Nanobody replacements against a Syntrophomonadaceae spore coat protein

The surface that the binder covers on its target, a spore coat protein from a Syntrophomonadaceae bacterium, is mostly helical, with a short loop near the amino terminus. Leucines, methionines and a phenylalanine lie there among charged and polar side chains.

Target sequence: MKKLTPAEMLQLRELIQMEANALAMARVTHHVIQDPEFKSLSDAGIKAMENRVREMQMFINDHDLIPRGVQ

Starting nanobody (VHH): QVQLVESGGGVVQTGDSLMLSCTVSGHTFSIYAMGWFRQTPRKQREFVAAIVRSSGATIYGNSVKGRFTVSRDNAKNMVYLRMNSLKPEDTAVYFCAVALSFSLEVFYEEGYDYWGQGTQVTVSS

Modelled complex:
């Protein structure tokens, strides 16, 4: 299993924050979709994004707890 | 499935800028991230940059951060790499790549599912 460098971990945190922001926007947009097929695709995309954000945040939290020096 | 074609490679001078393009076609709705790698002879592919298709979030390899910018145009299914302040050590074949799902290997070639054929960039001193 590959271990991320501190620089890679920082970039991953920034990426996760941007994904969380995009998820919030997607949820707002979802409520105005009228086309049932498009709404179904939107819902599936939101669920996939929710799962990814959750997994990435859990990894970051576990990694922070283990390598914490000055936090 | 997904097909990738790079363009924009060539021969330039140290300090020049160059922009690479990658046309992404096929079933693009399941793409998580689009990225760039580079390879010199006798070396493994080195991660250069990637962008998350939906959010636009970007990540960079340490050797190019601050000089290169990855971007995308989802309406045209294009991903771009703008390379500034080019150095001879940037000489390589540049590959466009697509990841269908997130993994911690997003910084490594193992995290990517589809690849282009590559475009040569040569930076003269």
């Amino acid at each position: 299993m590959k271990k991320l460098t501190p620089a890679e971990m920082l970039q991953l945190r920034e990426l996760i924050q941007m994904e969380a922001n995009a998820l919030a926007m997607a949820r707002v947009t979802h409520h105005v979709i009228q086309d049932p097929e498009f709404k179904s695709l939107s819902d599936a995309g939101i669920k996939a994004m929710e799962n990814r954000v959750r997994e990435m945040q859990m990894f970051i939290n576990d990694h922070d707890l283990i390598p914490r020096g000055v936090q | 499935q997904v097909q990738l074609v790079e363009s924009g490679g060539g021969v330039v001078q140290t300090g020049d800028s160059l922009m690479l393009s990658c046309t992404v076609s096929g079933h693009t709705f399941s793409i998580y991230a689009m990225g760039w790698f580079r390879q010199t002879p006798r070396k493994q592919r080195e991660f250069v940059a990637a962008i998350v298709r939906s959010s636009g979030a970007t990540i960079y390899g340490n050797s190019v951060k601050g000089r290169f910018t990855v971007s995308r145009d989802n309406a045209k299914n294009m991903v771009y790499l703008r390379m500034n302040s080019l150095k001879p050590e940037d000489t390589a074949v540049y590959f466009c790549a697509v990841a269908l799902s997130f993994s911690l290997e997003v910084f490594y070639e193992e995290g990517y599912d589809y690849w282009g054929q590559g475009t040569q960039v040569t930076v003269s001193s």

Residues are numbered sequentially along each chain, without an antibody numbering scheme, and the binder's three variable loops are CDR1, CDR2 and CDR3. Nothing here is measured: the structures are computed, and each effect on binding reflects how a structure prediction model judges the interface.

Trial 1 changes the binder's valine 52 to asparagine in CDR2. The starting design has no reliable placement on the target, so its residues have no assignable contacts. The replacement is predicted to be harmful. The variant is not reliably placed either, leaving no contacts to explain the result, and valine stays.

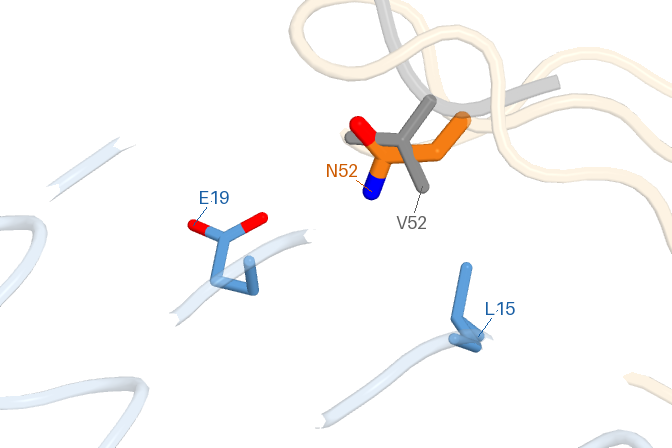
Valine 52 to asparagine with target Leu15 and Glu19, showing the old side chain in gray, the new one in orange and target residues in blue. Here and below, any dashes link polar atoms that lie close in one sampled model; the discussion ignores those that don't recur across predictions.

Trial 2 combines tyrosine 32 to arginine in CDR1 with alanine 57 to tryptophan and threonine 58 to serine in CDR2. The set ranks worse than the start and is dropped. It adds charge and bulk without settling the binder's position, and no single replacement can be blamed.

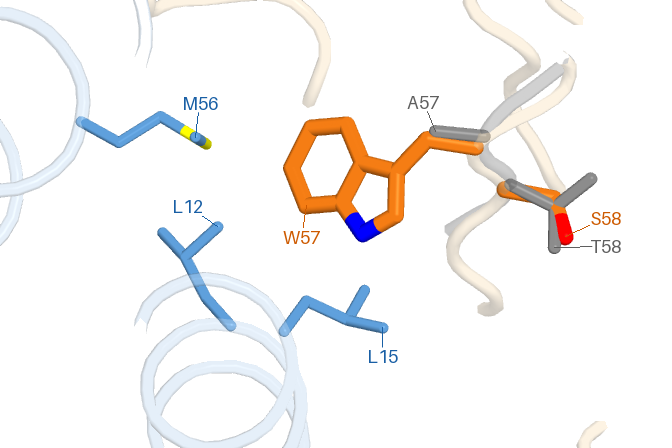
Alanine 57 to tryptophan and threonine 58 to serine with target Leu12, Leu15 and Met56, the old binder laid onto the new pose.

Trial 3 changes leucine 104 to aspartate in CDR3, trading a hydrophobic side chain for an acid. This is predicted to be harmless, ranking about level with the start. Placement remains uncertain, and the replacement is not adopted.

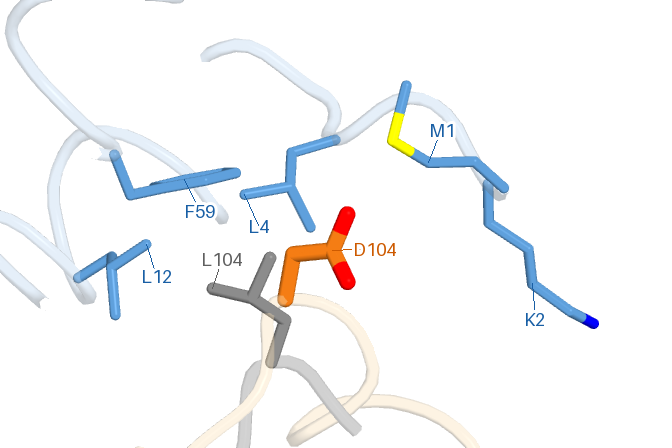
Leucine 104 to aspartate with target Met1, Lys2, Leu4, Leu12 and Phe59.

Trial 4 changes tyrosine 32 to aspartate in CDR1, with phenylalanine 102 to isoleucine and glutamate 110 to histidine in CDR3. Together they are predicted to weaken binding and are discarded. Losing large aromatic rings may matter, but there is no dependable pose to check this against.

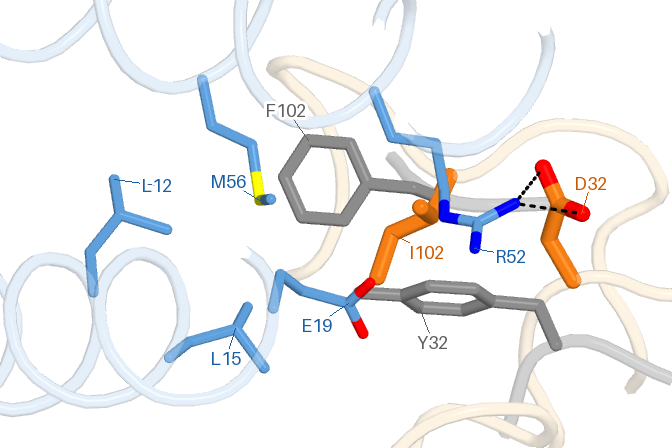
Phenylalanine 102 to isoleucine and tyrosine 32 to aspartate with target Leu12, Leu15, Glu19, Arg52 and Met56.

Trial 5 changes isoleucine 59 to methionine in CDR2, with leucine 104 to arginine and tyrosine 108 to leucine in CDR3. The variant ranks worse, so the start is retained. With the binder's position still unresolved, the cause is unclear.

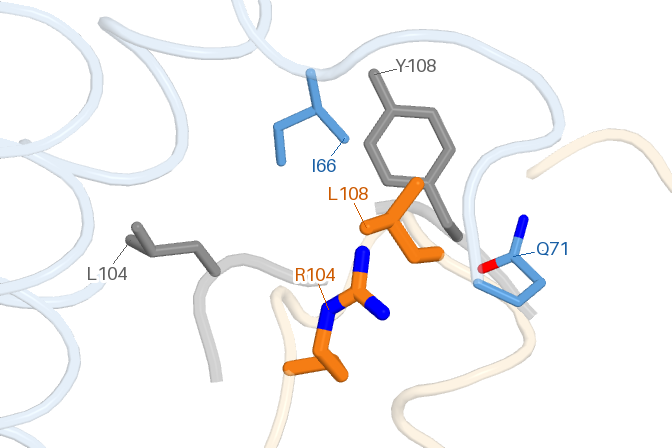
Leucine 104 to arginine and tyrosine 108 to leucine with target Ile66 and Gln71, the old binder laid onto the new pose.

Trial 6 changes isoleucine 59 to serine alone. The replacement is predicted to be harmful and is dropped. The position may prefer a hydrophobic side chain to a small polar one, though no trustworthy contacts show this.

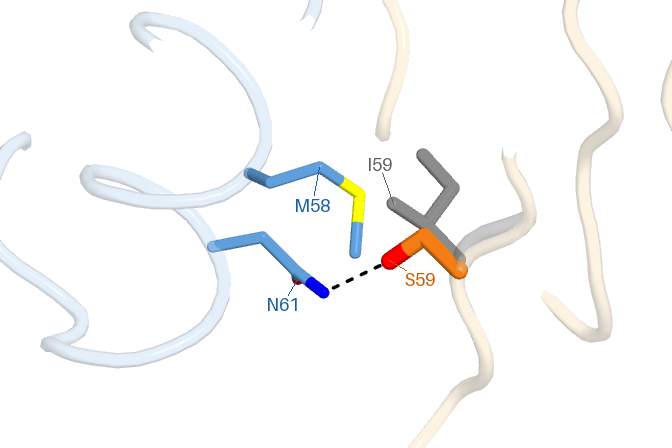
Isoleucine 59 to serine with target Met58 and Asn61, the old binder laid onto the new pose.

Trial 7 changes glutamate 110 to tryptophan in CDR3, putting a large ring in place of an acid. It ranks worse, for reasons the uncertain pose cannot reveal. The start remains the best design so far.

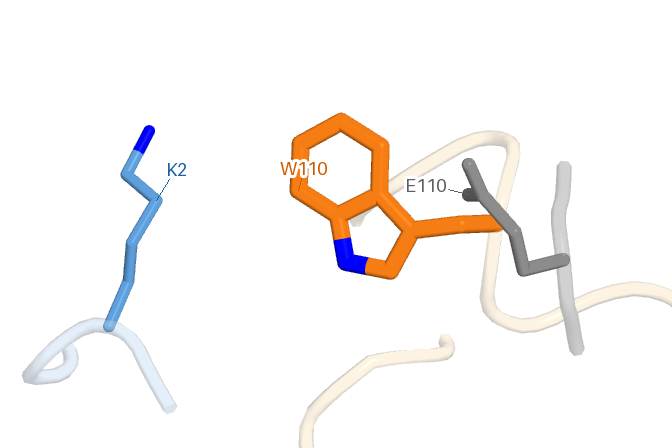
Glutamate 110 to tryptophan with target Lys2.

Trial 8 changes valine 52 to threonine in CDR2, putting a hydroxyl in place of a methyl. It is predicted to strengthen binding and becomes the best design so far. The binder now has a credible pose, with Thr52 resting against target Leu15 and Glu19 and hydrogen bonding to that glutamate. Since asparagine ranks worse here, polarity alone seems insufficient. Threonine probably fits because it keeps valine's compact, branched shape while offering a donor to the carboxylate.

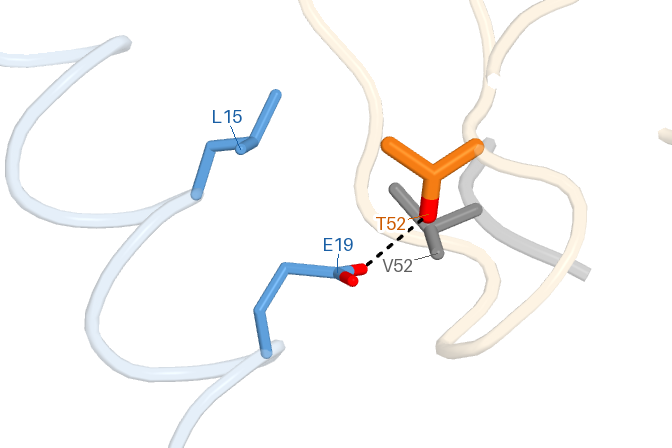
Valine 52 to threonine with target Leu15 and Glu19.

Trial 9 changes tyrosine 32 to arginine, threonine 58 to tyrosine and phenylalanine 107 to asparagine, one in each CDR. Beforehand, Tyr32 lies against target Arg52 and Met56, Thr58 grazes target Gln11, and Phe107 covers target Leu4 and Glu8. The set is predicted to be harmless but brings no gain and is not kept. The binder shifts to a different pose, where Arg32 meets target Met18, Tyr58 meets target Gly69, and Asn107 just reaches target Ala7. The similar rank therefore says little about whether the old contacts are dispensable.

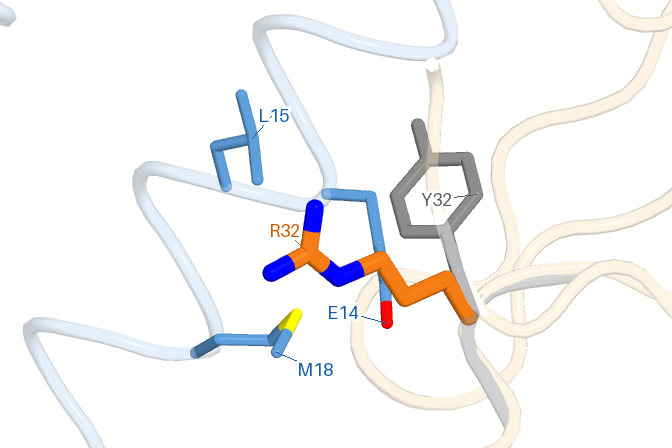
Tyrosine 32 to arginine with target Glu14, Leu15 and Met18, the old binder laid onto the new pose.

Trial 10 changes serine 55 to glycine in CDR2. The serine sits against target Met18 and Glu19, with both backbone and side-chain hydrogen bonding to the glutamate. The replacement is predicted to weaken binding greatly, and serine stays. The binder loses its reliable placement, probably because glycine removes the hydroxyl and loosens the loop around target Glu19.

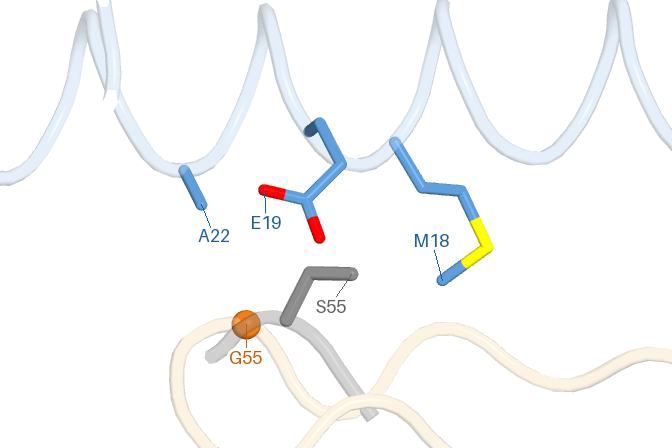
Serine 55 to glycine with target Met18, Glu19 and Ala22.

Trial 11 changes leucine 104 to glycine in CDR3. The leucine contacts target Met1, Leu4, Leu12, Phe59 and His63. The replacement is predicted to be helpful and is carried forward with Thr52. Gly104 only brushes target Leu4 and Phe59, while the binder's Phe102 gains contact with target Glu55. Leucine may crowd this patch despite its matching chemistry. Aspartate gives no gain in the starting design, so the benefit may come from glycine's small size or flexibility.

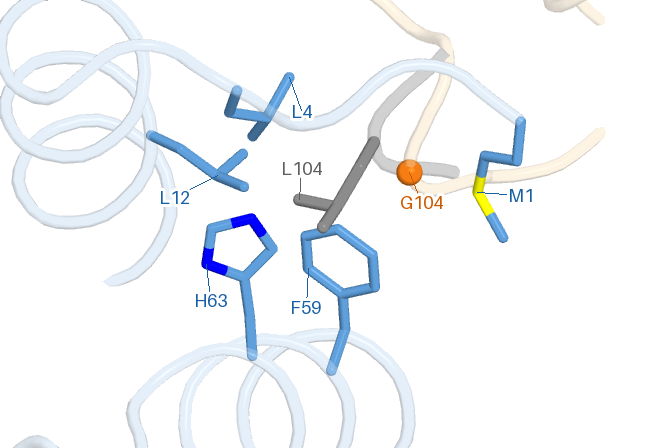
Leucine 104 to glycine with target Met1, Leu4, Leu12, Phe59 and His63.

Trial 12 changes serine 55 to lysine in CDR2, with phenylalanine 102 to tryptophan and glutamate 105 to valine in CDR3. Ser55 holds target Met18 and Glu19, Phe102 lies on target Leu12, Glu55, Met56 and Phe59, and Glu105 touches target Met1. The variant ranks far worse and is discarded. No dependable pose remains. Losing the serine's hydrogen bonds is a plausible cause, but this trial cannot separate the replacements.

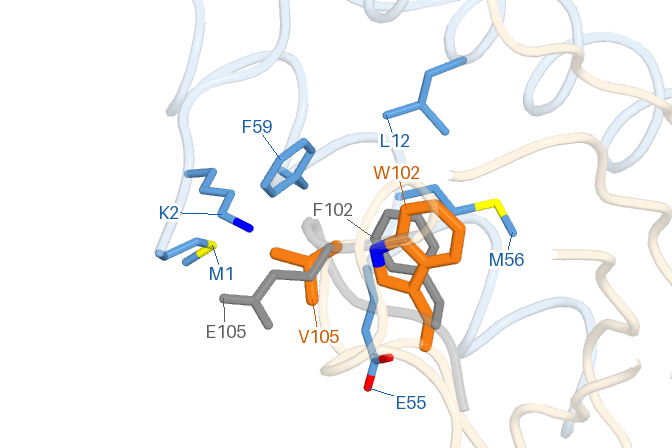
Phenylalanine 102 to tryptophan and glutamate 105 to valine with target Met1, Lys2, Leu12, Glu55, Met56 and Phe59, the variant laid onto the earlier pose.

Trial 13 changes alanine 33 to leucine in CDR1, isoleucine 59 to valine in CDR2 and tyrosine 108 to arginine in CDR3. Ala33 has no consistent target contact, Ile59 touches target Gln11, and Tyr108 leans on target Lys2. The variant ranks far better and becomes the best design so far. Leu33 still lacks a steady target partner, Val59 reaches target Leu15 as well as Gln11, and Arg108 only skims target Lys2. The binder's Phe102 loses contact with target Leu12. The smaller valine may seat CDR2 more closely, and arginine may suit nearby target Glu8, but the contacts do not clearly explain so large a gain, and no replacement earns the credit alone.

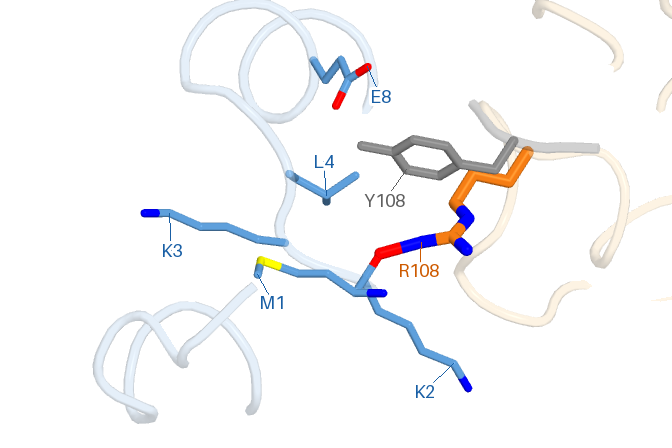
Tyrosine 108 to arginine with target Met1, Lys2, Lys3, Leu4 and Glu8.

Trial 14 changes serine 55 to lysine alone, where the serine still touches target Met18 and hydrogen bonds to target Glu19. This is predicted to be very harmful and is dropped. Lys55 lies against target Ala22 instead of pairing with the glutamate. The binder's Thr52 also loses its packing and hydrogen bond with Glu19, although its Phe102 regains target Leu12. Taken with the glycine result, this suggests that the site needs a short, well-placed hydroxyl, which an opposite charge on a long side chain cannot replace.

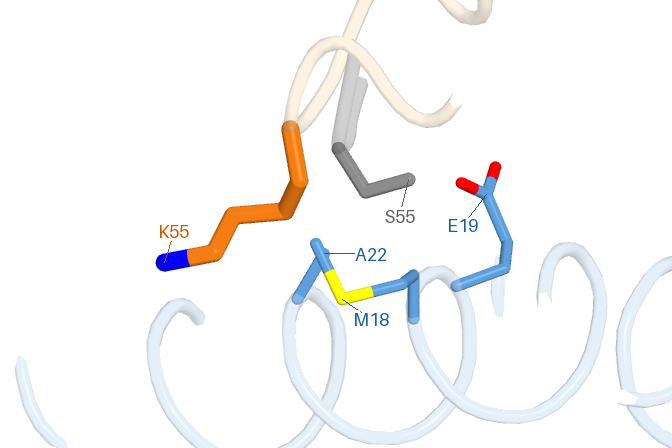
Serine 55 to lysine with target Met18, Glu19 and Ala22.

Trial 15 changes glutamate 105 to tryptophan in CDR3. The glutamate lies against target Lys2 and forms a salt bridge with it. The replacement is predicted to weaken binding, so glutamate stays. Trp105 spreads over target Met1, Lys2 and Leu4, the binder's Phe107 gains target Gln11, and its Arg108 forms a salt bridge with target Glu8. These additions apparently do not repay the lost charge pair with Lys2.

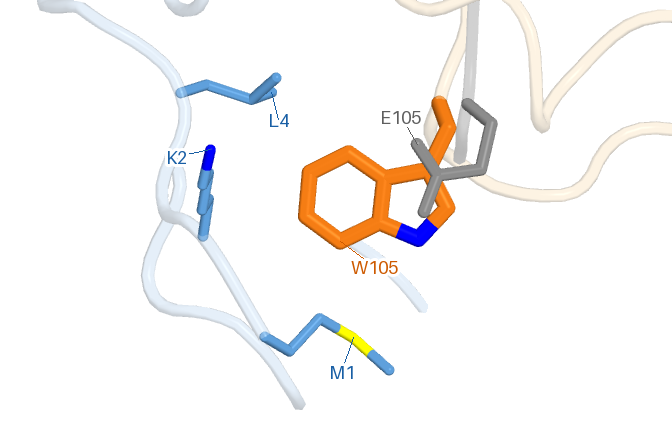
Glutamate 105 to tryptophan with target Met1, Lys2 and Leu4.

Trial 16 changes arginine 108 to aspartate in CDR3, reversing the charge of a residue in only glancing contact with target Lys2. The variant ranks far worse and is not kept. Asp108 makes no persistent target contact. So small a loss of contact hardly explains the drop, which may instead reflect repulsion from target Glu8 or a change in loop shape.

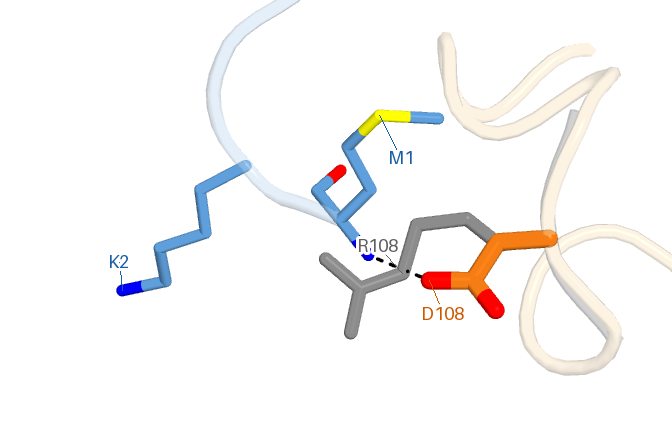
Arginine 108 to aspartate with target Met1 and Lys2.

The best design overall comes from trial 13 and differs from the start by Leu33, Thr52, Val59, Gly104 and Arg108. It ranks far better than the start, and its interface is predicted with moderate confidence.

Final nanobody: QVQLVESGGGVVQTGDSLMLSCTVSGHTFSIYLMGWFRQTPRKQREFVAAITRSSGATVYGNSVKGRFTVSRDNAKNMVYLRMNSLKPEDTAVYFCAVALSFSGEVFREEGYDYWGQGTQVTVSS

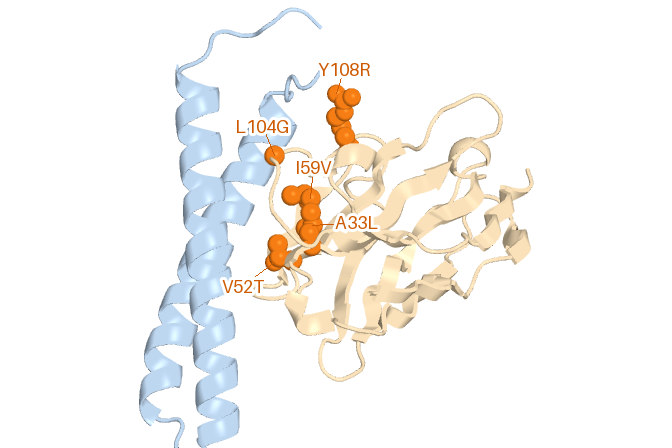
The whole final complex, with the target in pale blue, the binder in pale orange and side chains that differ from the start as orange spheres.

The predictions favor a binder that surrounds target Glu19 with small hydroxyl side chains, here Thr52, Ser54 and Ser55 of CDR2. Beside them, compact hydrophobic Ala57 and Val59 cover target Leu15, and framework Tyr60 makes a backbone hydrogen bond to target Gln11. Aromatic residues supply further packing, though none is tested alone: Tyr32 on target Arg52 and Met56, Phe102 on target Glu55, Met56 and Phe59, and Phe107 on target Leu4 and Glu8.

In CDR3, the predictions also favor glycine at 104, an acid at 105 to pair with target Lys2, and arginine over aspartate at 108. They argue most strongly against glycine or lysine at binder position 55 and aspartate at 108, and also against asparagine at 52, serine at 59 and tryptophan at 105 or 110.